# Antibody replacements against Sphingobacterium thioredoxin 1

The target was thioredoxin 1 from Sphingobacterium: MIFLDQKSDKPRFMQFTAAWCGPCRVLNPIVDNIKSQKPAEVDFMRIDVDTQSDIAEEFNIRGVPTIILLDKDGKISWRHTGLASEKEIINQIDSLL

The starting antibody Fv, numbered sequentially along each chain, was: VH: EVQLVESGGGLVQPGGSLRLSCAASGFTIRDSAIHWVRQAPGKGLEWVGWINVSFGYIDYADSVKGRFTISADTSKNTAYLQMNSLRAEDTAVYYCARNGFGLAYWGQGTLVTVSS VL: DIQMTQSPSSLSASVGDRVTITCRASQDIYFVLAWYQQKPGKAPKLLIYSASTLQSGVPSRFSGSGSGTDFTLTISSLQPEDFATYYCQQDLENPFTFGQGTKVEIK

Folding the sequences together gives this model.
């Protein structure tokens, strides 16, 4: 496992996306804004399911956009497919801080 | 260089079948979304359907659902549009196009004429 | 399904004119809209994606604006080569519907 069950100094926010995904384009600026507010508290990563398929397979990604939030032990604290509001995402992140 | 080439168009009677091909080069269709778009003579563009091979997404416009089938053969880097139970209103130039940020790459189109 | 309605259906304008074409979506598509140009006998050409982002190689006289349900394509100074039909397309969700088209004729 590259990420699952791997300890980390910070929670990891994983955003699964694809170029052909319209809703992914809507989510991107929402996540970018959150990242600008919390640059030190969480490791943010954006994963393209077509070019980084090994990582998408690790989390059994069945649709995009999908958010996977990992705690410091590499356990999934939140899995969400579809759009999400800034408030919802921040609440999930803050629950791990 | 990214290219898409449609083939397989022609004249067919109502109720008949025809299979169109979309041969891709300069990219791998496994990592892409391919759309079919048609245009009746003198009319506008109509989305027909799409395929994303990696996720197995396939869907169709209501006007063709149940009659048309989209597939891909990654070993030939080719997408297909199988058209069954053809009707006069299916007469059009058929394009395939690669999706990314919009449909930036289009084939030249292939004409399908459905006439008795 | 999301319906895309273009206005006007056709227009005539002189070289140098500012031309505006509108596109209305039947429901919120955020900014996930593309504009295409099509000349007779040719495949469509992508001009703008994500409502306002100019595709590489497209002249700067083309611009797009709008979000939600109302979108605009503007040609700031119409050129002879801009004689074409223009289409919008929502790119948010299947079916990825097109507008009916706007034919631009040069006087």
């Amino acid at each position: 496992m590259i990420f699952l069950d791997q300890k980390s100094d910070k929670p990891r926010f994983m955003q699964f996306t694809a170029a052909w995904c319209g809703p992914c384009r809507v989510l991107n600026p929402i996540v970018d804004n959150i990242k600008s507010q919390k640059p030190a508290e969480v490791d943010f990563m954006r994963i393209d399911v077509d070019t980084q398929s090994d990582i998408a397979e690790e989390f059994n990604i069945r649709g995009v956009p999908t958010i996977i939030l990992l705690d410091k032990d590499g356990k999934i604290s939140w899995r969400h497919t579809g759009l999400a509001s800034e408030k919802e995402i921040i609440n999930q992140i803050d629950s791990l801080l | 260089e990214v290219q898409l080439v449609e083939s397989g168009g022609g004249l067919v009677q109502p109720g008949g079948s025809l299979r169109l091909s979309c041969a891709a080069s300069g990219f791998t269709i496994r990592d892409s979304a391919i759309h079919w778009v048609r245009q009746a003579p003198g009319k506008g563009l109509e989305w027909v359907g799409w395929i994303n091979v990696s996720f197995g997404y396939i869907d169709y416009a209501d006007s063709v659902k149940g009659r048309f089938t989209i597939s891909a053969d990654t070993s030939k880097n080719t997408a297909y549009l199988q058209m069954n139970s053809l009707r006069a209103e299916d007469t059009a130039v058929y394009y395939c196009a690669r999706n990314g940020f919009g449909l930036a790459y289009w084939g030249q189109g292939t004409l399908v004429t459905v006439s008795s | 399904d999301i319906q895309m309605t273009q206005s006007p259906s056709s227009l005539s304008a002189s070289v140098g004119d500012r031309v505006t074409i509108t596109c209305r979506a039947s429901q919120d598509i955020y900014f996930v809209l593309a504009w295409y140009q099509q000349k007779p006998g040719k495949a469509p050409k992508l001009l703008i994606y994500s409502a306002s982002t100019l595709q590489s190689g497209v002249p700067s006289r083309f611009s797009g604006s709008g979000s939600g349900t109302d979108f605009t394509l503007t040609i700031s100074s119409l050129q002879p080569e801009d004689f074409a039909t223009y289409y919008c397309q929502q790119d948010l969700e299947n079916p990825f519907t097109f507008g009916q088209g706007t034919k631009v004729e040069i006087k």

Every structure here was computed, and every binding verdict rests on those models rather than on measurement.

## Round 1: phenylalanine in place of VL Tyr30, serine in place of VL Asp91

VL Tyr30, in CDR-L1, lay against the target's Val26 and Leu83, while VL Asp91, in CDR-L3, formed a salt bridge with its Arg25. The pair was flagged for a large predicted affinity loss and dropped. No reliable pose emerged. Losing the charge partner for Arg25 was a plausible cause, though neither replacement was tested alone.

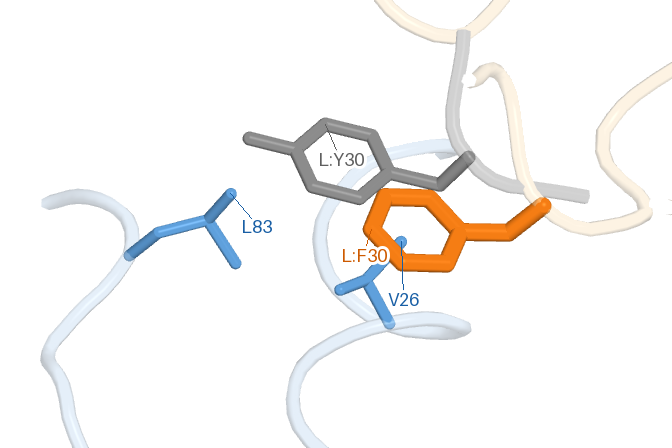
Phenylalanine (orange) in place of VL Tyr30 (gray), with target Val26 and Leu83 (blue). The close-ups each come from a single predicted structure, whose polar contacts are dashed; some don't hold up in repeat predictions, and the text doesn't count them.

## Round 2: lysine in place of VL Ser50

VL Ser50, in CDR-L2, only grazed the target's Arg25. The predicted effect on affinity was severely detrimental, so serine stayed. The complex could not be modelled with confidence, perhaps because a long, positive side chain crowded and repelled the arginine.

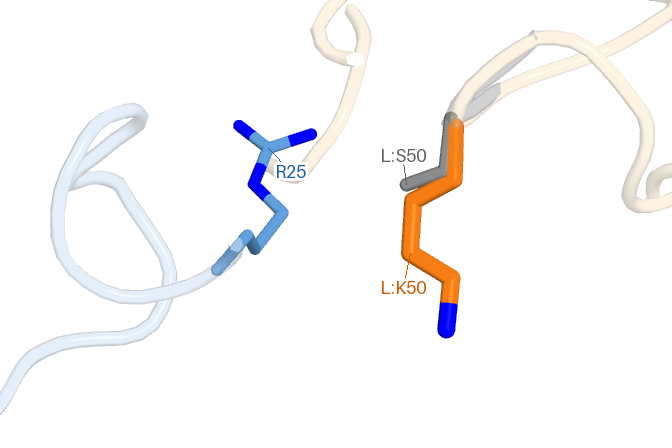
Lysine in place of VL Ser50, overlaid on the earlier pose, with target Arg25.

## Round 3: valine in place of VH Asn52, aspartate in place of VH Asn99

These asparagines, in CDR-H2 and CDR-H3, both rested on the target's Trp20. The variant was predicted to bind better than the baseline and took its place.

Both new residues kept that contact, and VH Phe101 gained packing and a backbone-to-backbone hydrogen bond with target Ala19. Valine may have suited the greasy indole, and aspartate the nearby Arg25, but their contributions could not be separated.

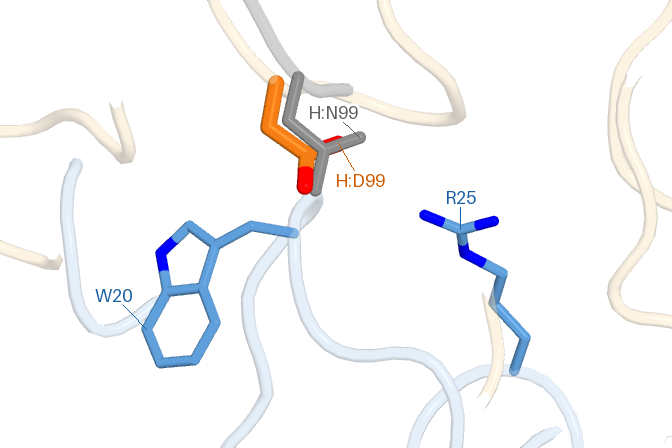
Aspartate in place of VH Asn99, with target Trp20 and Arg25.

## Round 4: phenylalanine in place of VH Tyr57

VH Tyr57, in CDR-H2, hydrogen-bonded to the backbone of target Arg62. The prediction suggested unchanged affinity, and the baseline stood. Phenylalanine packed against Trp20 without that bond, while VH Phe55 lost touch with target Val64. The hydroxyl appeared dispensable.

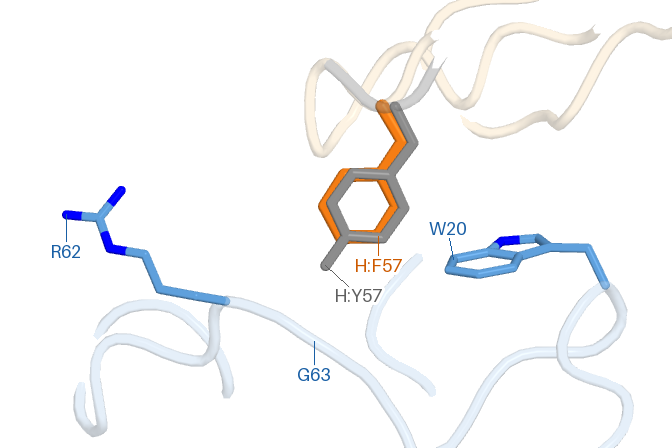
Phenylalanine in place of VH Tyr57, with target Trp20, Arg62 and Gly63.

## Round 5: arginine in place of VH Ser54

In the current baseline, this CDR-H2 serine just brushed the target's Asp50. The computed effect on affinity was beneficial, and arginine was carried forward.

It formed a salt bridge with Asp50, lay against target Val49 and hydrogen-bonded to that residue's backbone. Elsewhere, VL Ser50 gained a hydrogen bond to Arg25. Arginine's reach and positive charge probably suited this acidic loop.

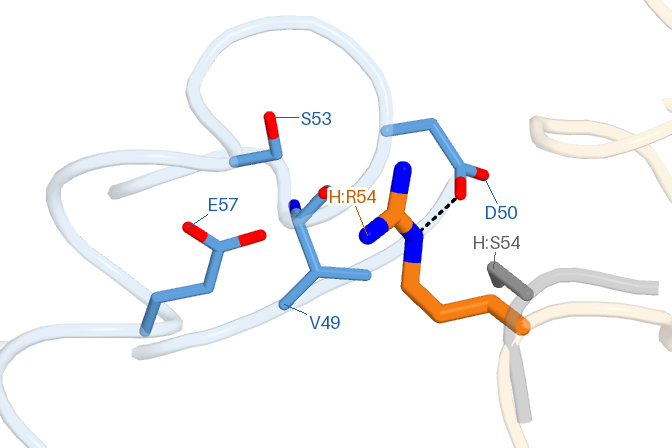
Arginine in place of VH Ser54, with target Val49, Asp50, Ser53 and Glu57.

## Round 6: tyrosine in place of VH Asp31, isoleucine in place of VH Phe101

VH Asp31, in CDR-H1, touched the target's Asp50 despite their like charges. VH Phe101, in CDR-H3, contacted Ala19 and Arg25 and made the backbone bond to Ala19. The variant was expected to bind about as well as the baseline and was not kept.

Both new residues kept the packing, but the backbone bond vanished. VH Arg54 traded its salt bridge and Val49 packing for contact with target Ser53, and VH Phe55 left Ile61. Relief of charge repulsion may have offset these losses.

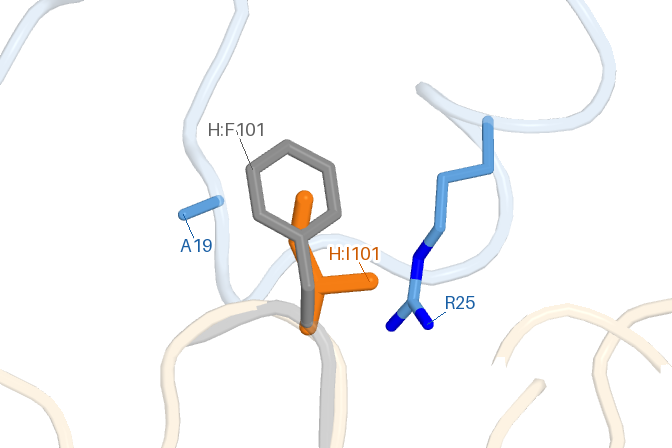
Isoleucine in place of VH Phe101, with target Ala19 and Arg25.

## Round 7: arginine in place of VH Gly102, methionine in place of VL Phe31

VH Gly102, in CDR-H3, scarcely reached the target's Arg25. VL Phe31, in CDR-L1, covered Arg25, Val26 and Pro29 on the same helix. The model flagged a possible affinity loss, and both were discarded.

The new arginine put positive charge beside Arg25, and VH Phe101 lost its contact there. Methionine missed Pro29, although VL Tyr30 picked up Leu83. Repulsion seemed the likelier culprit, echoing round 2, but it was not isolated.

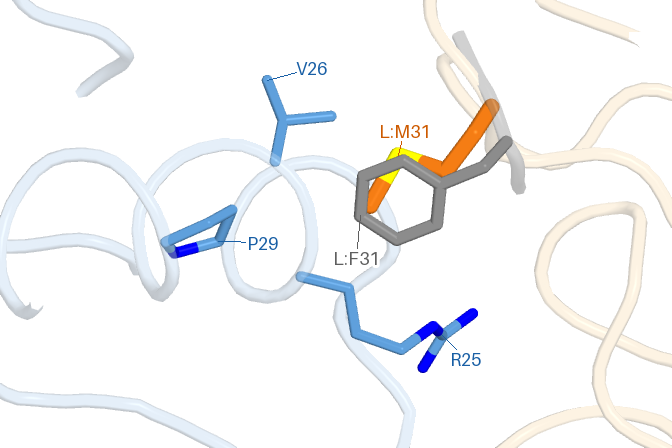
Methionine in place of VL Phe31, with target Arg25, Val26 and Pro29.

## Round 8: proline in place of VH Phe101

This phenylalanine met target Ala19 and Arg25 and bonded to Ala19 through its backbone. The predicted effect was strongly detrimental, and the baseline remained.

No trustworthy pose resulted. Proline lacks a backbone NH, but round 6 had lost the Ala19 bond without a net penalty, so distortion of CDR-H3 by the rigid ring may have mattered more.

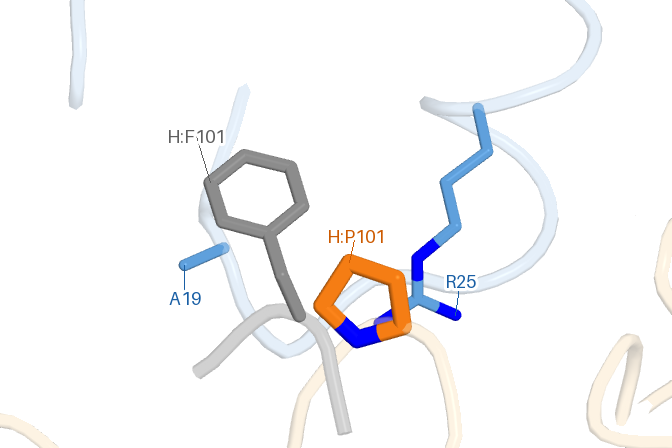
Proline in place of VH Phe101, with target Ala19 and Arg25.

## Round 9: tyrosine in place of VH Phe55, phenylalanine in place of VL Tyr30

VH Phe55, in CDR-H2, nestled among the target's Trp20, Val49 and the loop from Ile61 to Val64. VL Tyr30 touched Val26. Against the baseline, the pair was predicted to bind far worse and was set aside.

The new tyrosine kept Trp20 and Val49 and hydrogen-bonded to the Val49 backbone, but left the loop. VH Arg54 lost its hold on Val49 and the Ala19 bond broke, though VH Gly100 gained a backbone bond to Arg25. VL Phe30 still touched Val26. The added hydroxyl probably fitted the pocket poorly, although VL Phe30, also present in round 1, could not be cleared.

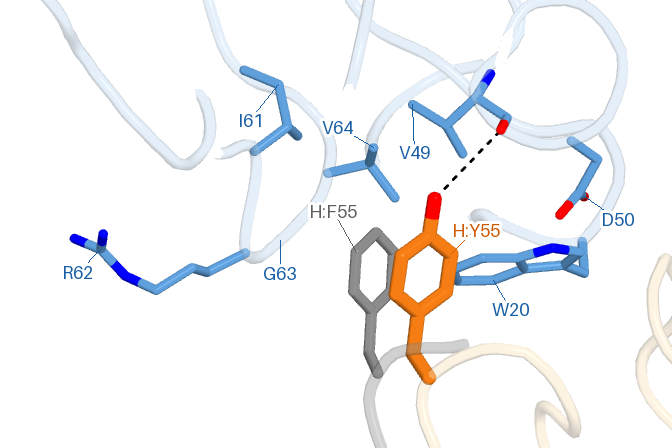
Tyrosine in place of VH Phe55, with target Trp20, Val49, Asp50 and Ile61 through Val64.

## Round 10: aspartate in place of VH Gly100, tyrosine in place of VH Phe101

In CDR-H3, Gly100 skimmed the target's Ala19 and Trp20, while Phe101 engaged Ala19 and Arg25. The prediction flagged a possible affinity gain, and the pair joined the baseline.

Aspartate only brushed Ala19, tyrosine reproduced the old contacts, and VL Ser50 lost its bond to Arg25. These contacts did not explain the gain, though extra negative charge in the vicinity of Arg25 might have helped.

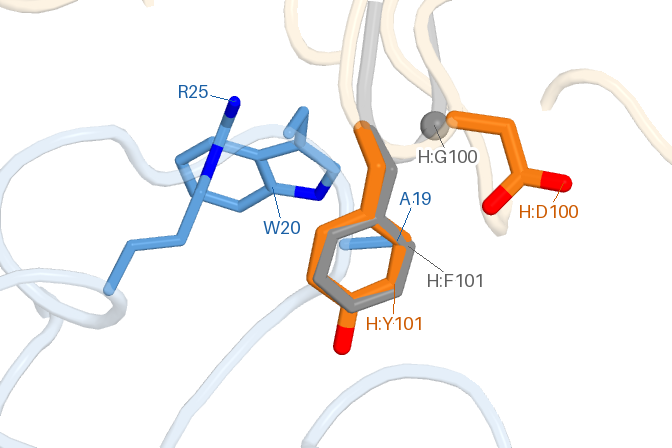
Aspartate and tyrosine in place of VH Gly100 and Phe101, with target Ala19, Trp20 and Arg25.

## Round 11: valine in place of VL Tyr30

VL Tyr30 leaned on the target's Val26. No real effect on affinity was expected, so tyrosine stayed. Valine kept the contact, and VH Asp99 gained a salt bridge with Arg25. A ring seemed unnecessary here.

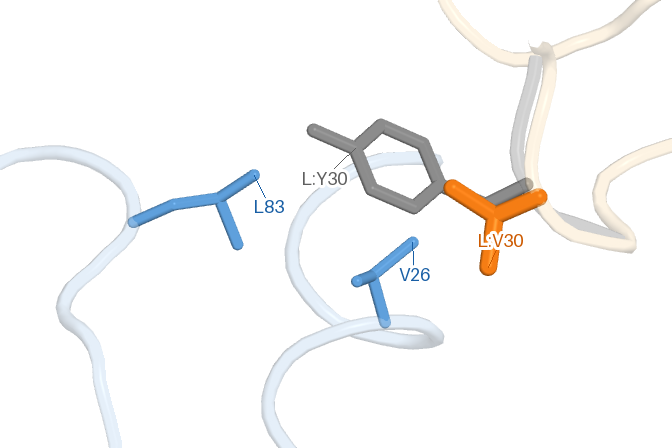
Valine in place of VL Tyr30, with target Val26 and Leu83.

## Round 12: valine in place of VH Ile29, phenylalanine in place of VL Leu92

VH Ile29, in CDR-H1, had no lasting target contact, and VL Leu92, in CDR-L3, sat against target Pro23. Predicted binding roughly matched the baseline, which was retained. Valine also made no steady contact. Phenylalanine added Val26, but VL Phe31 lost Pro29, possibly an even trade.

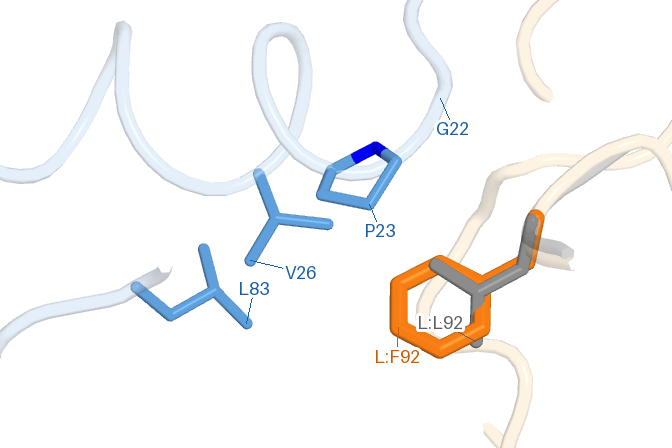
Phenylalanine in place of VL Leu92, with target Gly22, Pro23, Val26 and Leu83.

## Round 13: tyrosine in place of VH Asp31, histidine in place of VL Tyr30

VH Asp31 still adjoined the target's Asp50, and VL Tyr30 its Val26. The model indicated little change in affinity, and neither replacement was kept. Both contacts survived, and VL Ser50 regained its bond to Arg25. Removing the like charge brought no evident benefit, weakening the explanation offered for round 6.

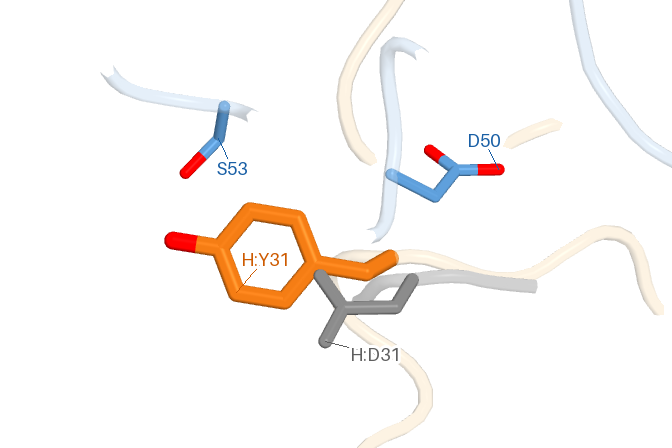
Tyrosine in place of VH Asp31, with target Asp50 and Ser53.

## Round 14: lysine in place of VH Arg30, glutamate in place of VL Phe31

VH Arg30, in CDR-H1, made no consistent contact, while VL Phe31 spanned target Arg25, Val26 and Pro29. The computed effect on affinity was negligible, leaving the baseline intact.

Lysine grazed target Asp50, glutamate found no steady partner, and VL Val32 gained contact with Arg25. The ring's packing was apparently expendable, at least in this combination.

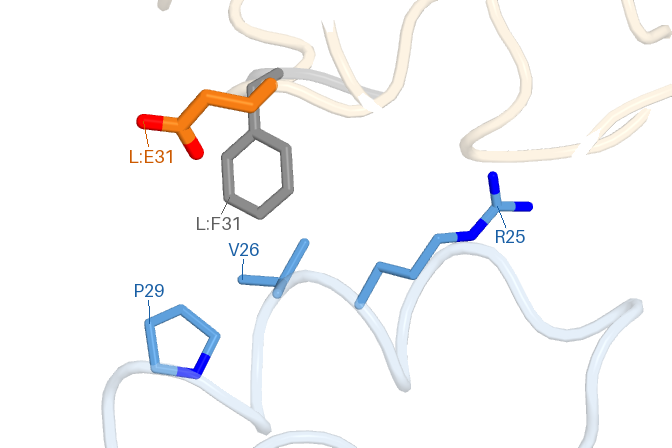
Glutamate in place of VL Phe31, with target Arg25, Val26 and Pro29.

## Round 15: lysine in place of VH Asp31, arginine in place of VH Tyr57

VH Asp31 touched target Asp50, and VH Tyr57 lay on Trp20 while bonding to the Arg62 backbone. The variant was predicted to bind about as well as the baseline and was not adopted.

Lysine touched Asp50 without forming a salt bridge, and arginine made no stable contact. Both positions again looked tolerant.

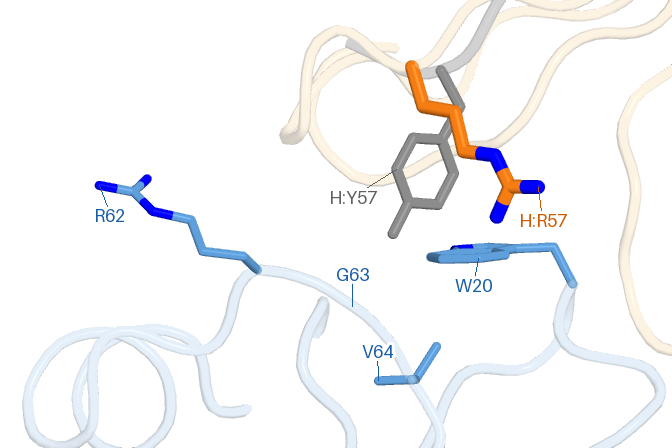
Arginine in place of VH Tyr57, with target Trp20, Arg62, Gly63 and Val64.

## Round 16: serine in place of VH Arg54, phenylalanine in place of VH Tyr101

VH Arg54 gripped the target's Val49 and Asp50, and VH Tyr101 met Ala19 and Arg25. Restoring both original residues was flagged for a predicted affinity loss, so the baseline held.

Phenylalanine kept tyrosine's contacts. Serine hydrogen-bonded to Asp50 but offered neither the salt bridge nor the Val49 contacts. Together with round 5, this pointed to the missing arginine, though tyrosine's hydroxyl may also have counted.

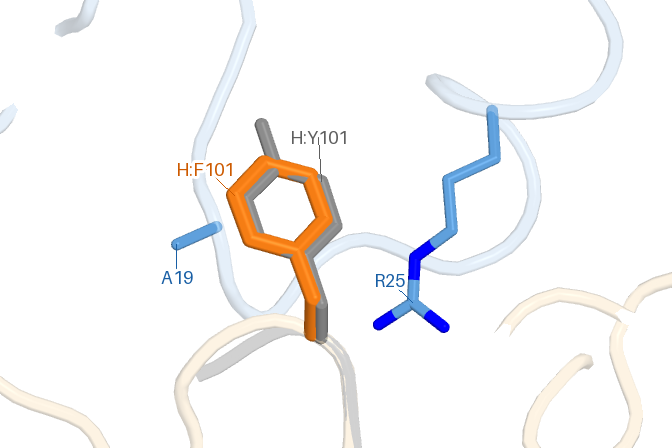
Phenylalanine in place of VH Tyr101, with target Ala19 and Arg25.

## What the predictions favor against this target

The best design came from round 10 and carried VH Val52, Arg54, Asp99, Asp100 and Tyr101, with VL unchanged. It had a confidently modelled interface and was predicted to bind far better than the start.

Its sequence was: VH: EVQLVESGGGLVQPGGSLRLSCAASGFTIRDSAIHWVRQAPGKGLEWVGWIVVRFGYIDYADSVKGRFTISADTSKNTAYLQMNSLRAEDTAVYYCARDDYGLAYWGQGTLVTVSS VL: DIQMTQSPSSLSASVGDRVTITCRASQDIYFVLAWYQQKPGKAPKLLIYSASTLQSGVPSRFSGSGSGTDFTLTISSLQPEDFATYYCQQDLENPFTFGQGTKVEIK

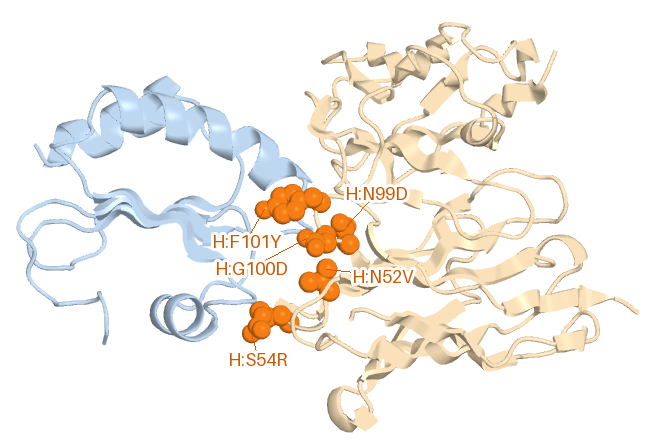
The final complex, with the target pale blue, the binder pale orange and side chains differing from the start as orange spheres.

The predictions favored a largely hydrophobic cradle for target Trp20, built from VH Ala33, Trp50, Val52 and Phe55, with Asp99 alongside. Phenylalanine at VH 55 also reached the loop beginning at target Ile61. Arginine at VH 54, facing target Val49 and Asp50, was the only replacement to give a predicted gain on its own.

Around target Arg25, the models preferred acidic company: VL Asp91 as its salt-bridge partner, and VH Asp99 and Asp100, each introduced as half of a pair. VH 101 suited a bulky residue against Ala19 and Arg25, with tyrosine in the best design. VL Val32 and Leu92 covered target Gly22 and Pro23, while VH 31 and 57 and VL 30 and 31 accepted some quite different side chains.

The predictions argued against positive charge near Arg25 and proline at VH 101. On weaker evidence from paired replacements, they also disfavored losing VL Asp91, tyrosine at VH 55 and phenylalanine at VL 30.